Biochemist: The target is a carrier domain-containing protein from Bacillota: MCSAETPIKTDRVKEDKKVSLEEKLELLEDIMDYDDALKPEMVLADLEEWDSLSTLALAAKVRELYGTNLTSDQILQFETVQDICDYLK

The starting nanobody is: QLQLQESGPGLVKPSETLSLTCTVSGGSILRGIYAEGWIRQPPGKGLEWIGHIDSRGTTYYNPSLENRVTISVDTSKNQFSLKLSSVTAADTAVYYCARLAIFLGFELRLLVRGQGTLVTVSS

Structural biologist: Every structure and every effect on binding here is computed rather than measured.

Biochemist: Numbering sequentially along each chain, what does the binder replacement I33A do?

Structural biologist: Ile33, in CDR1, rests against the target's Trp50 and Asp51 and shares a backbone-to-backbone hydrogen bond with Trp50. Alanine is predicted to weaken binding, so the starting design remains the baseline. No reliable pose emerges. Alanine could offer the same backbone bond, so the loss probably comes from removing the larger nonpolar side chain.

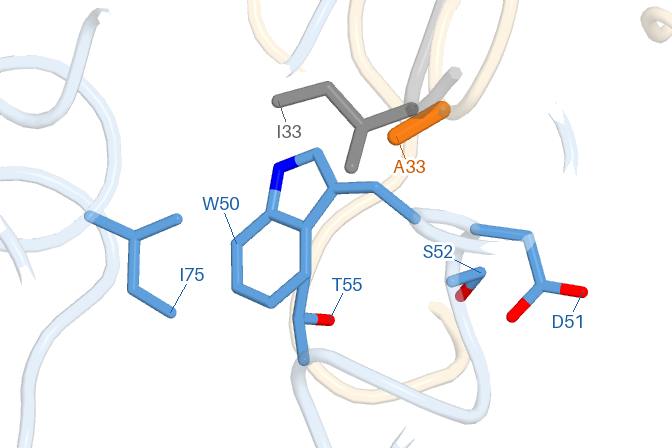
I33A, with the old side chain gray, the new one orange, and target residues including Trp50 and Asp51 blue. These views use one predicted model apiece and draw its polar contacts as dashes; the description keeps to bonds found in a majority of the models.

Biochemist: What about G32R, next door?

Structural biologist: Gly32 only grazes the target's Ala45, Leu47, Trp50 and Asp51. Arginine comes out behind in the prediction, and the binder's placement becomes uncertain. There may be too little room for a long, charged side chain.

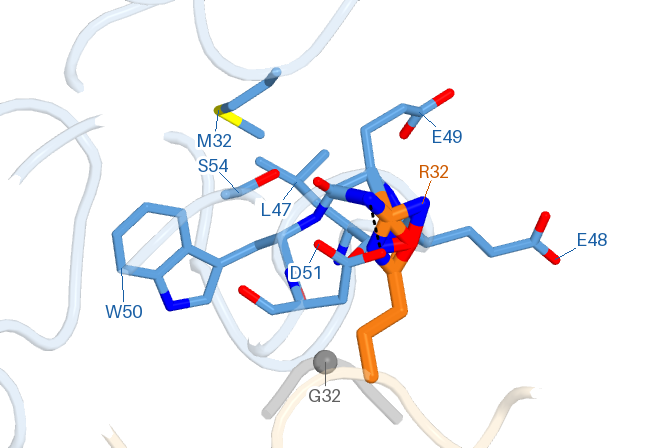
G32R, with target residues including Leu47, Trp50 and Asp51.

Biochemist: And I33R?

Structural biologist: This replaces the isoleucine lying against target Trp50 and Asp51, and the result is a predicted loss. The complex cannot be modelled with confidence. Although arginine could in principle pair with Asp51, the site seems to prefer compact nonpolar packing.

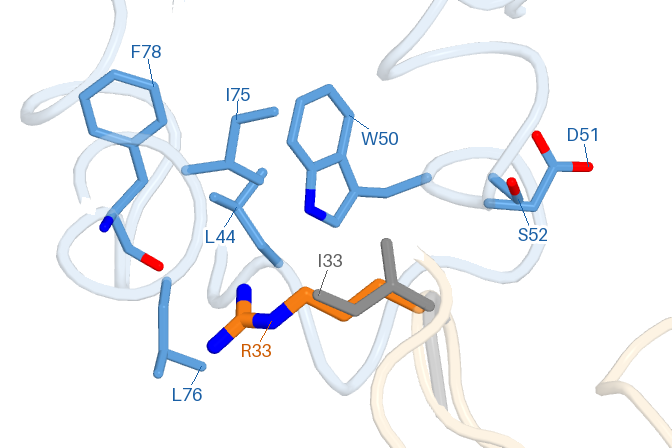
I33R laid onto the earlier design's pose, with target Trp50, Asp51 and Ser52.

Biochemist: How does G105R fare in CDR3?

Structural biologist: Gly105 uses its backbone to hydrogen-bond with the target's Ser52. The arginine variant is expected to be a weaker binder, and it has no dependable pose. Glycine, lacking a side chain, probably lets the loop bend and approach the target in a way that arginine obstructs.

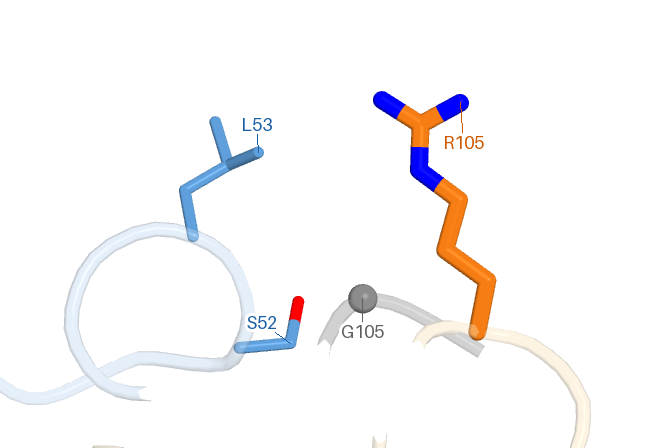
G105R beside target Ser52 and Leu53.

Biochemist: What happens with G32S?

Structural biologist: The glycine again starts with only glancing contacts around target Ala45 and Trp50. Predicted binding is about unchanged, so the baseline keeps glycine. Serine hydrogen-bonds to the backbones of target Leu44 and Trp50 and leans on Ala45. A small side chain apparently fits, but its added contacts bring no clear benefit.

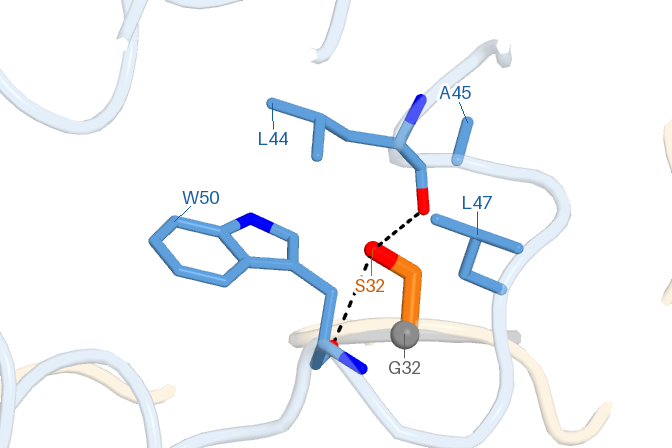
G32S among target Leu44, Ala45, Leu47 and Trp50.

Biochemist: What does reversing a charge with R109E do?

Structural biologist: Arg109, in CDR3, forms a salt bridge with the target's Asp73, hydrogen-bonds to Ser72 and lies along Leu76. The reversal is predicted to weaken binding. No trustworthy pose remains, but a likely cause is that glutamate puts a negative charge near Asp73, turning attraction into repulsion.

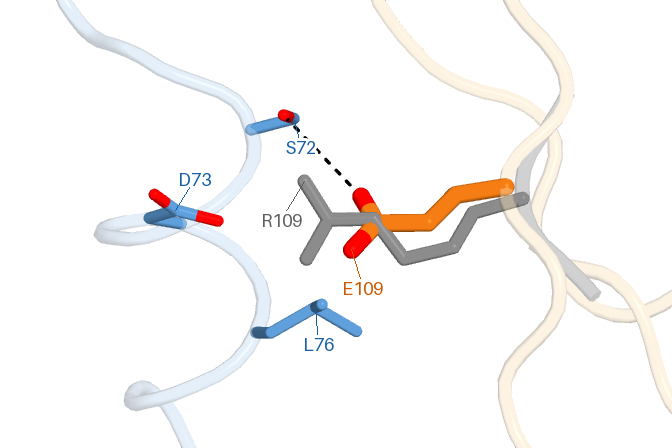
R109E with target Ser72, Asp73 and Leu76.

Biochemist: And E107Y, in the same loop?

Structural biologist: Glu107 makes a hydrogen bond with the target's Ser72. Tyrosine falls behind in the prediction, leaving the binding geometry unresolved. Its hydroxyl can form hydrogen bonds too, but the bulky, rigid ring may be unable to place it where glutamate's carboxylate sits.

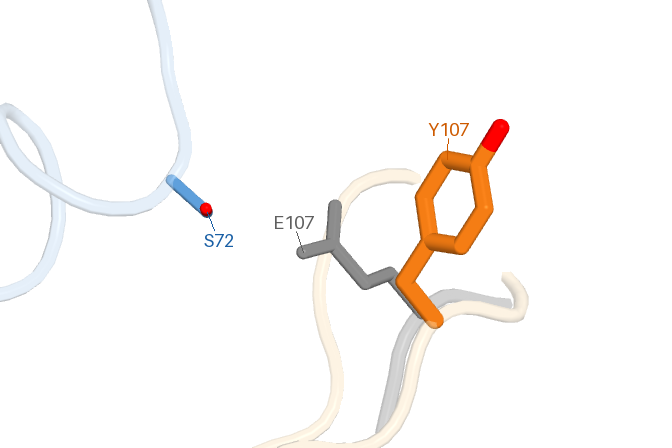
E107Y beside target Ser72.

Biochemist: How does G32L compare with the baseline?

Structural biologist: Leucine replaces the glycine that skims target Ala45, Leu47, Trp50 and Asp51. It brings a predicted loss, with no convincing pose. Since serine is tolerated while both arginine and leucine do worse, size looks like the constraint here, more than charge.

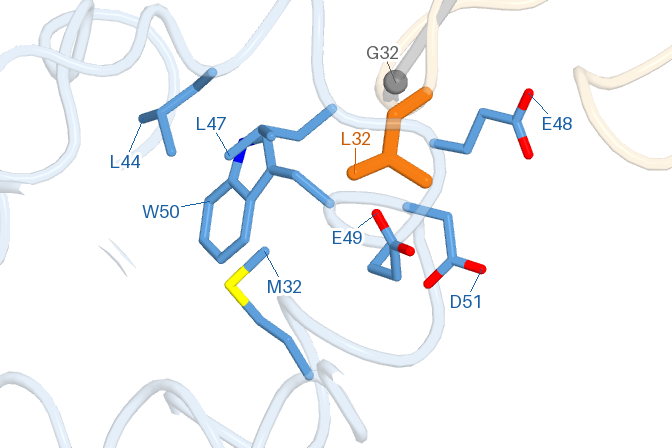
G32L laid onto the earlier design's pose, with target Leu47, Trp50 and Asp51.

Biochemist: What comes of removing a hydroxyl with Y34F?

Structural biologist: Tyr34, in CDR1, just brushes the target's Ala45. The two designs come out level in the prediction, and tyrosine stays. Phenylalanine makes the same faint contact, which suggests that the hydroxyl contributes little.

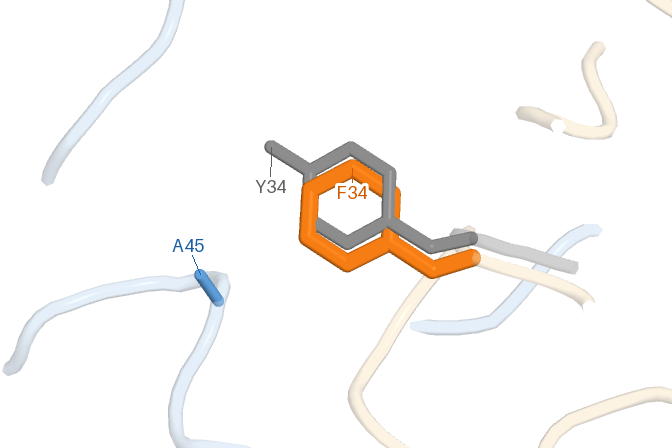
Y34F beside target Ala45.

Biochemist: What about F103L?

Structural biologist: Phe103, in CDR3, presses against Ser72, Ile75 and Leu76 on a target helix. Leucine is predicted to strengthen binding greatly, and it joins the baseline. It keeps the contacts with Ser72 and Leu76 but gives up Ile75. Nearby, the backbone of binder Ile102 gains a hydrogen bond to target Ser52. Binder Leu104 stops packing against target Thr55, and binder Gly105 loses its bond to the backbone of Ser52 while keeping another to that residue. A smaller, still nonpolar side chain may let the loop settle more comfortably, though the contacts alone do not explain so large a gain.

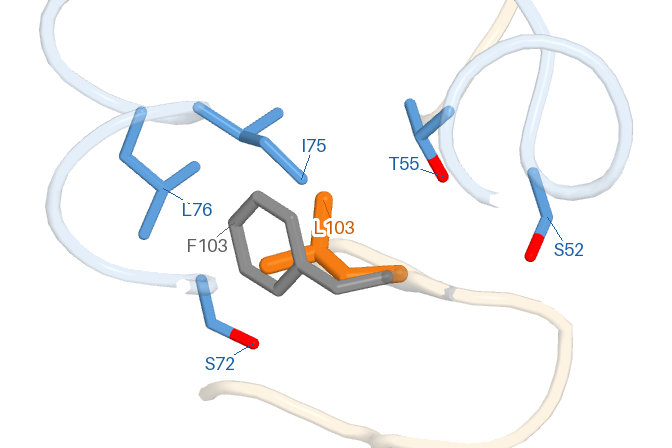
F103L, with target residues including Ser72, Ile75 and Leu76.

Biochemist: On that baseline, what does G57R do?

Structural biologist: Gly57, in CDR2, has no lasting contact with the target. The replacement leaves predicted binding much as it is and is not kept. Arginine finds no steady partner either, so the position probably lies outside the interface.

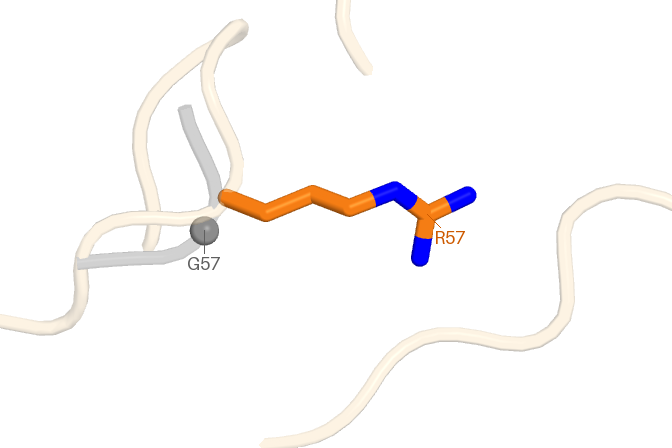
G57R, with no target residue close enough to be drawn.

Biochemist: And I33L?

Structural biologist: Ile33 still sits against target Trp50 and Asp51, its backbone bonded to that of Trp50. The leucine variant is expected to bind about as well, so isoleucine stays. Leucine reproduces all those contacts. Taken with alanine and arginine, this suggests a need for a nonpolar side chain of about this size, with some freedom in its branching.

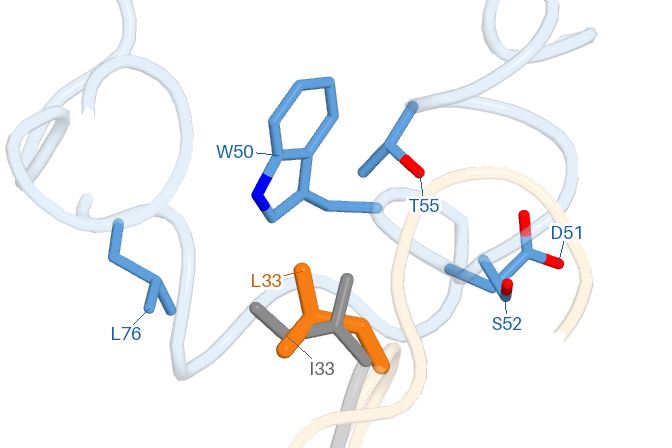
I33L with target Trp50, Asp51 and Ser52.

Biochemist: How does the trial of L103E turn out?

Structural biologist: Leu103 nestles against the target's Ser72 and Leu76. Glutamate produces a large predicted loss, and the binder has no reliable placement. Burying a carboxylate beside nonpolar Leu76 would probably strip away its water without supplying a compensating charge.

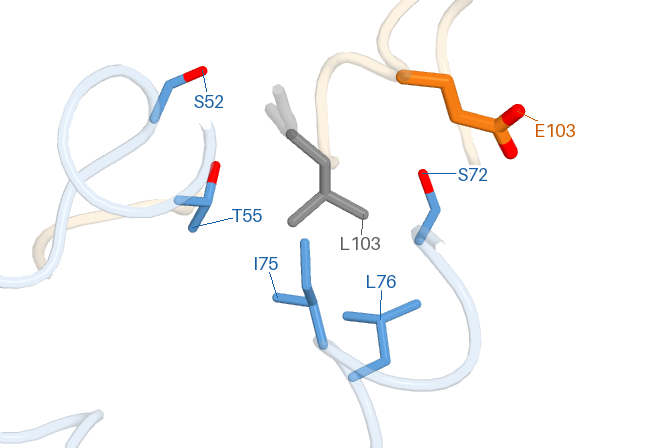
L103E laid onto the earlier design's pose, with target Ser72, Ile75 and Leu76.

Biochemist: What about its neighbour, with L104I?

Structural biologist: Leu104 contacts the target's Ile75, and its backbone hydrogen-bonds to Thr55. Isoleucine comes out far behind in the prediction. It lies against target Leu70, Thr71 and Ile75, and its backbone bonds to Ser72 instead. Meanwhile, binder Ile102 and Gly105 lose their hydrogen bonds to target Ser52, and binder Leu111 loses its contact with target Leu76. Isoleucine branches closer to the backbone than leucine does, which may shift the whole loop out of position.

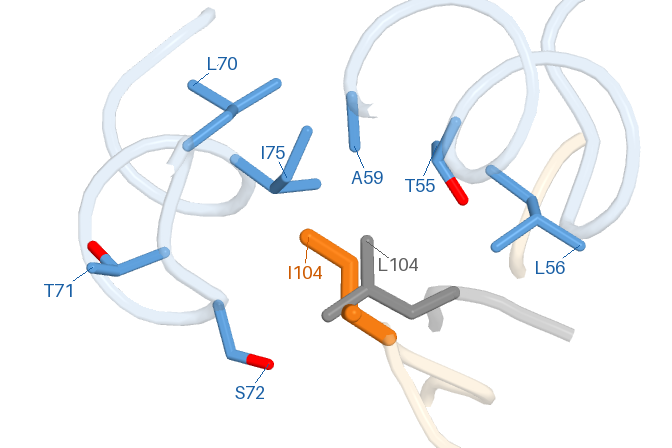
L104I, with target residues including Thr55, Leu70, Thr71, Ser72 and Ile75.

Biochemist: What happens with L30G?

Structural biologist: Leu30, in CDR1, makes no persistent contact with the target. Glycine gives a large predicted gain and is carried into the baseline alongside Leu103. It has no steady contact itself, but binder Arg31 now rests against target Asp46 and Glu48, and the backbone of binder Gly32 hydrogen-bonds to Glu48. The effect seems indirect: glycine permits backbone angles that leucine disfavors, perhaps letting its neighbours reach this acidic target loop.

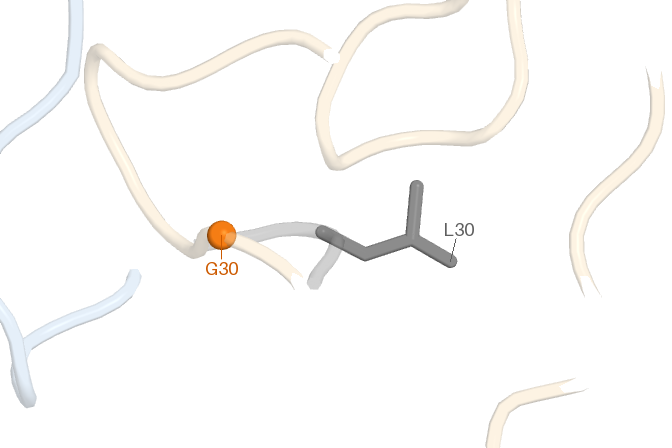
L30G, with no target residue near enough to be shown.

Biochemist: And R109N?

Structural biologist: In the baseline, Arg109 pairs with the target's Asp73 in a salt bridge and leans on Leu76. The asparagine variant is expected to be a weaker binder, so arginine stays. Asparagine scarcely reaches target Ser72 and Leu76, and the salt bridge is gone. With both a neutral and an acidic replacement doing worse, arginine's length and positive charge probably both matter.

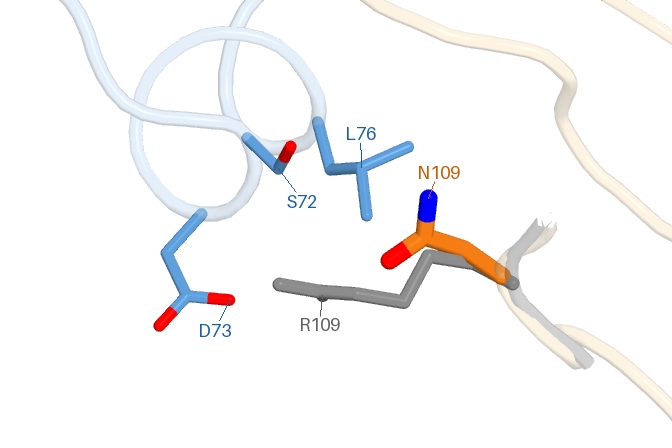
R109N with target Ser72, Asp73 and Leu76.

Biochemist: Which design ranks highest overall?

Structural biologist: The one carrying L30G and F103L, which is expected to be a far stronger binder than the start and has a confidently modelled interface. Its sequence is: QLQLQESGPGLVKPSETLSLTCTVSGGSIGRGIYAEGWIRQPPGKGLEWIGHIDSRGTTYYNPSLENRVTISVDTSKNQFSLKLSSVTAADTAVYYCARLAILLGFELRLLVRGQGTLVTVSS

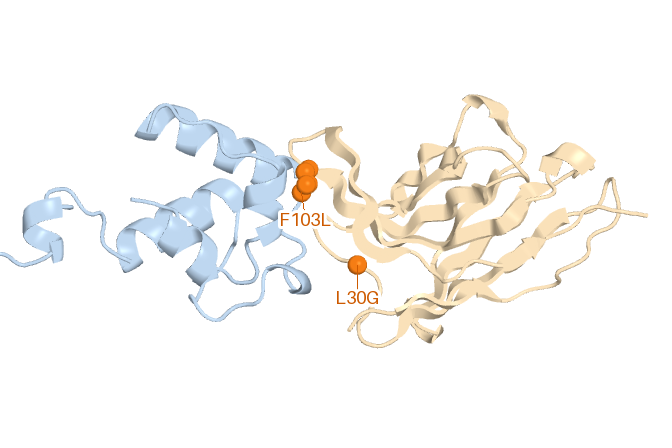
The whole final complex, with the target pale blue, the binder pale orange, and the changes from the start, L30G and F103L, as orange spheres.

Biochemist: So what does this target want from a binder?

Structural biologist: The predictions favor a CDR3 that fits closely against the target's helices. That means leucine at binder position 103, rather than an aromatic ring or an acid, and leucine at 104, where even isoleucine is costly. The backbones of binder Ile102, Leu104 and Gly105 hydrogen-bond to target Ser52 or Thr55, and 105 is best left as glycine. Binder Glu107 supplies a hydrogen bond to target Ser72 and is preferred to tyrosine. Position 109 calls for a long, positive side chain that reaches target Asp73 and, with binder Leu103 and Leu111, covers target Leu76.

Along the target's stretch from Ala45 to Asp51, the predictions favor glycine at binder position 30, a small residue at 32, and isoleucine or leucine at 33 against target Trp50. Bulk at 32 is best avoided, as is a tiny or charged side chain at 33. In the final model, binder Arg31 contacts target Asp46 and Glu48, and binder Arg56 forms a salt bridge with target Asp51, although no trial tests either arginine. Losing the hydroxyl at binder position 34 or adding arginine at 57 makes little predicted difference.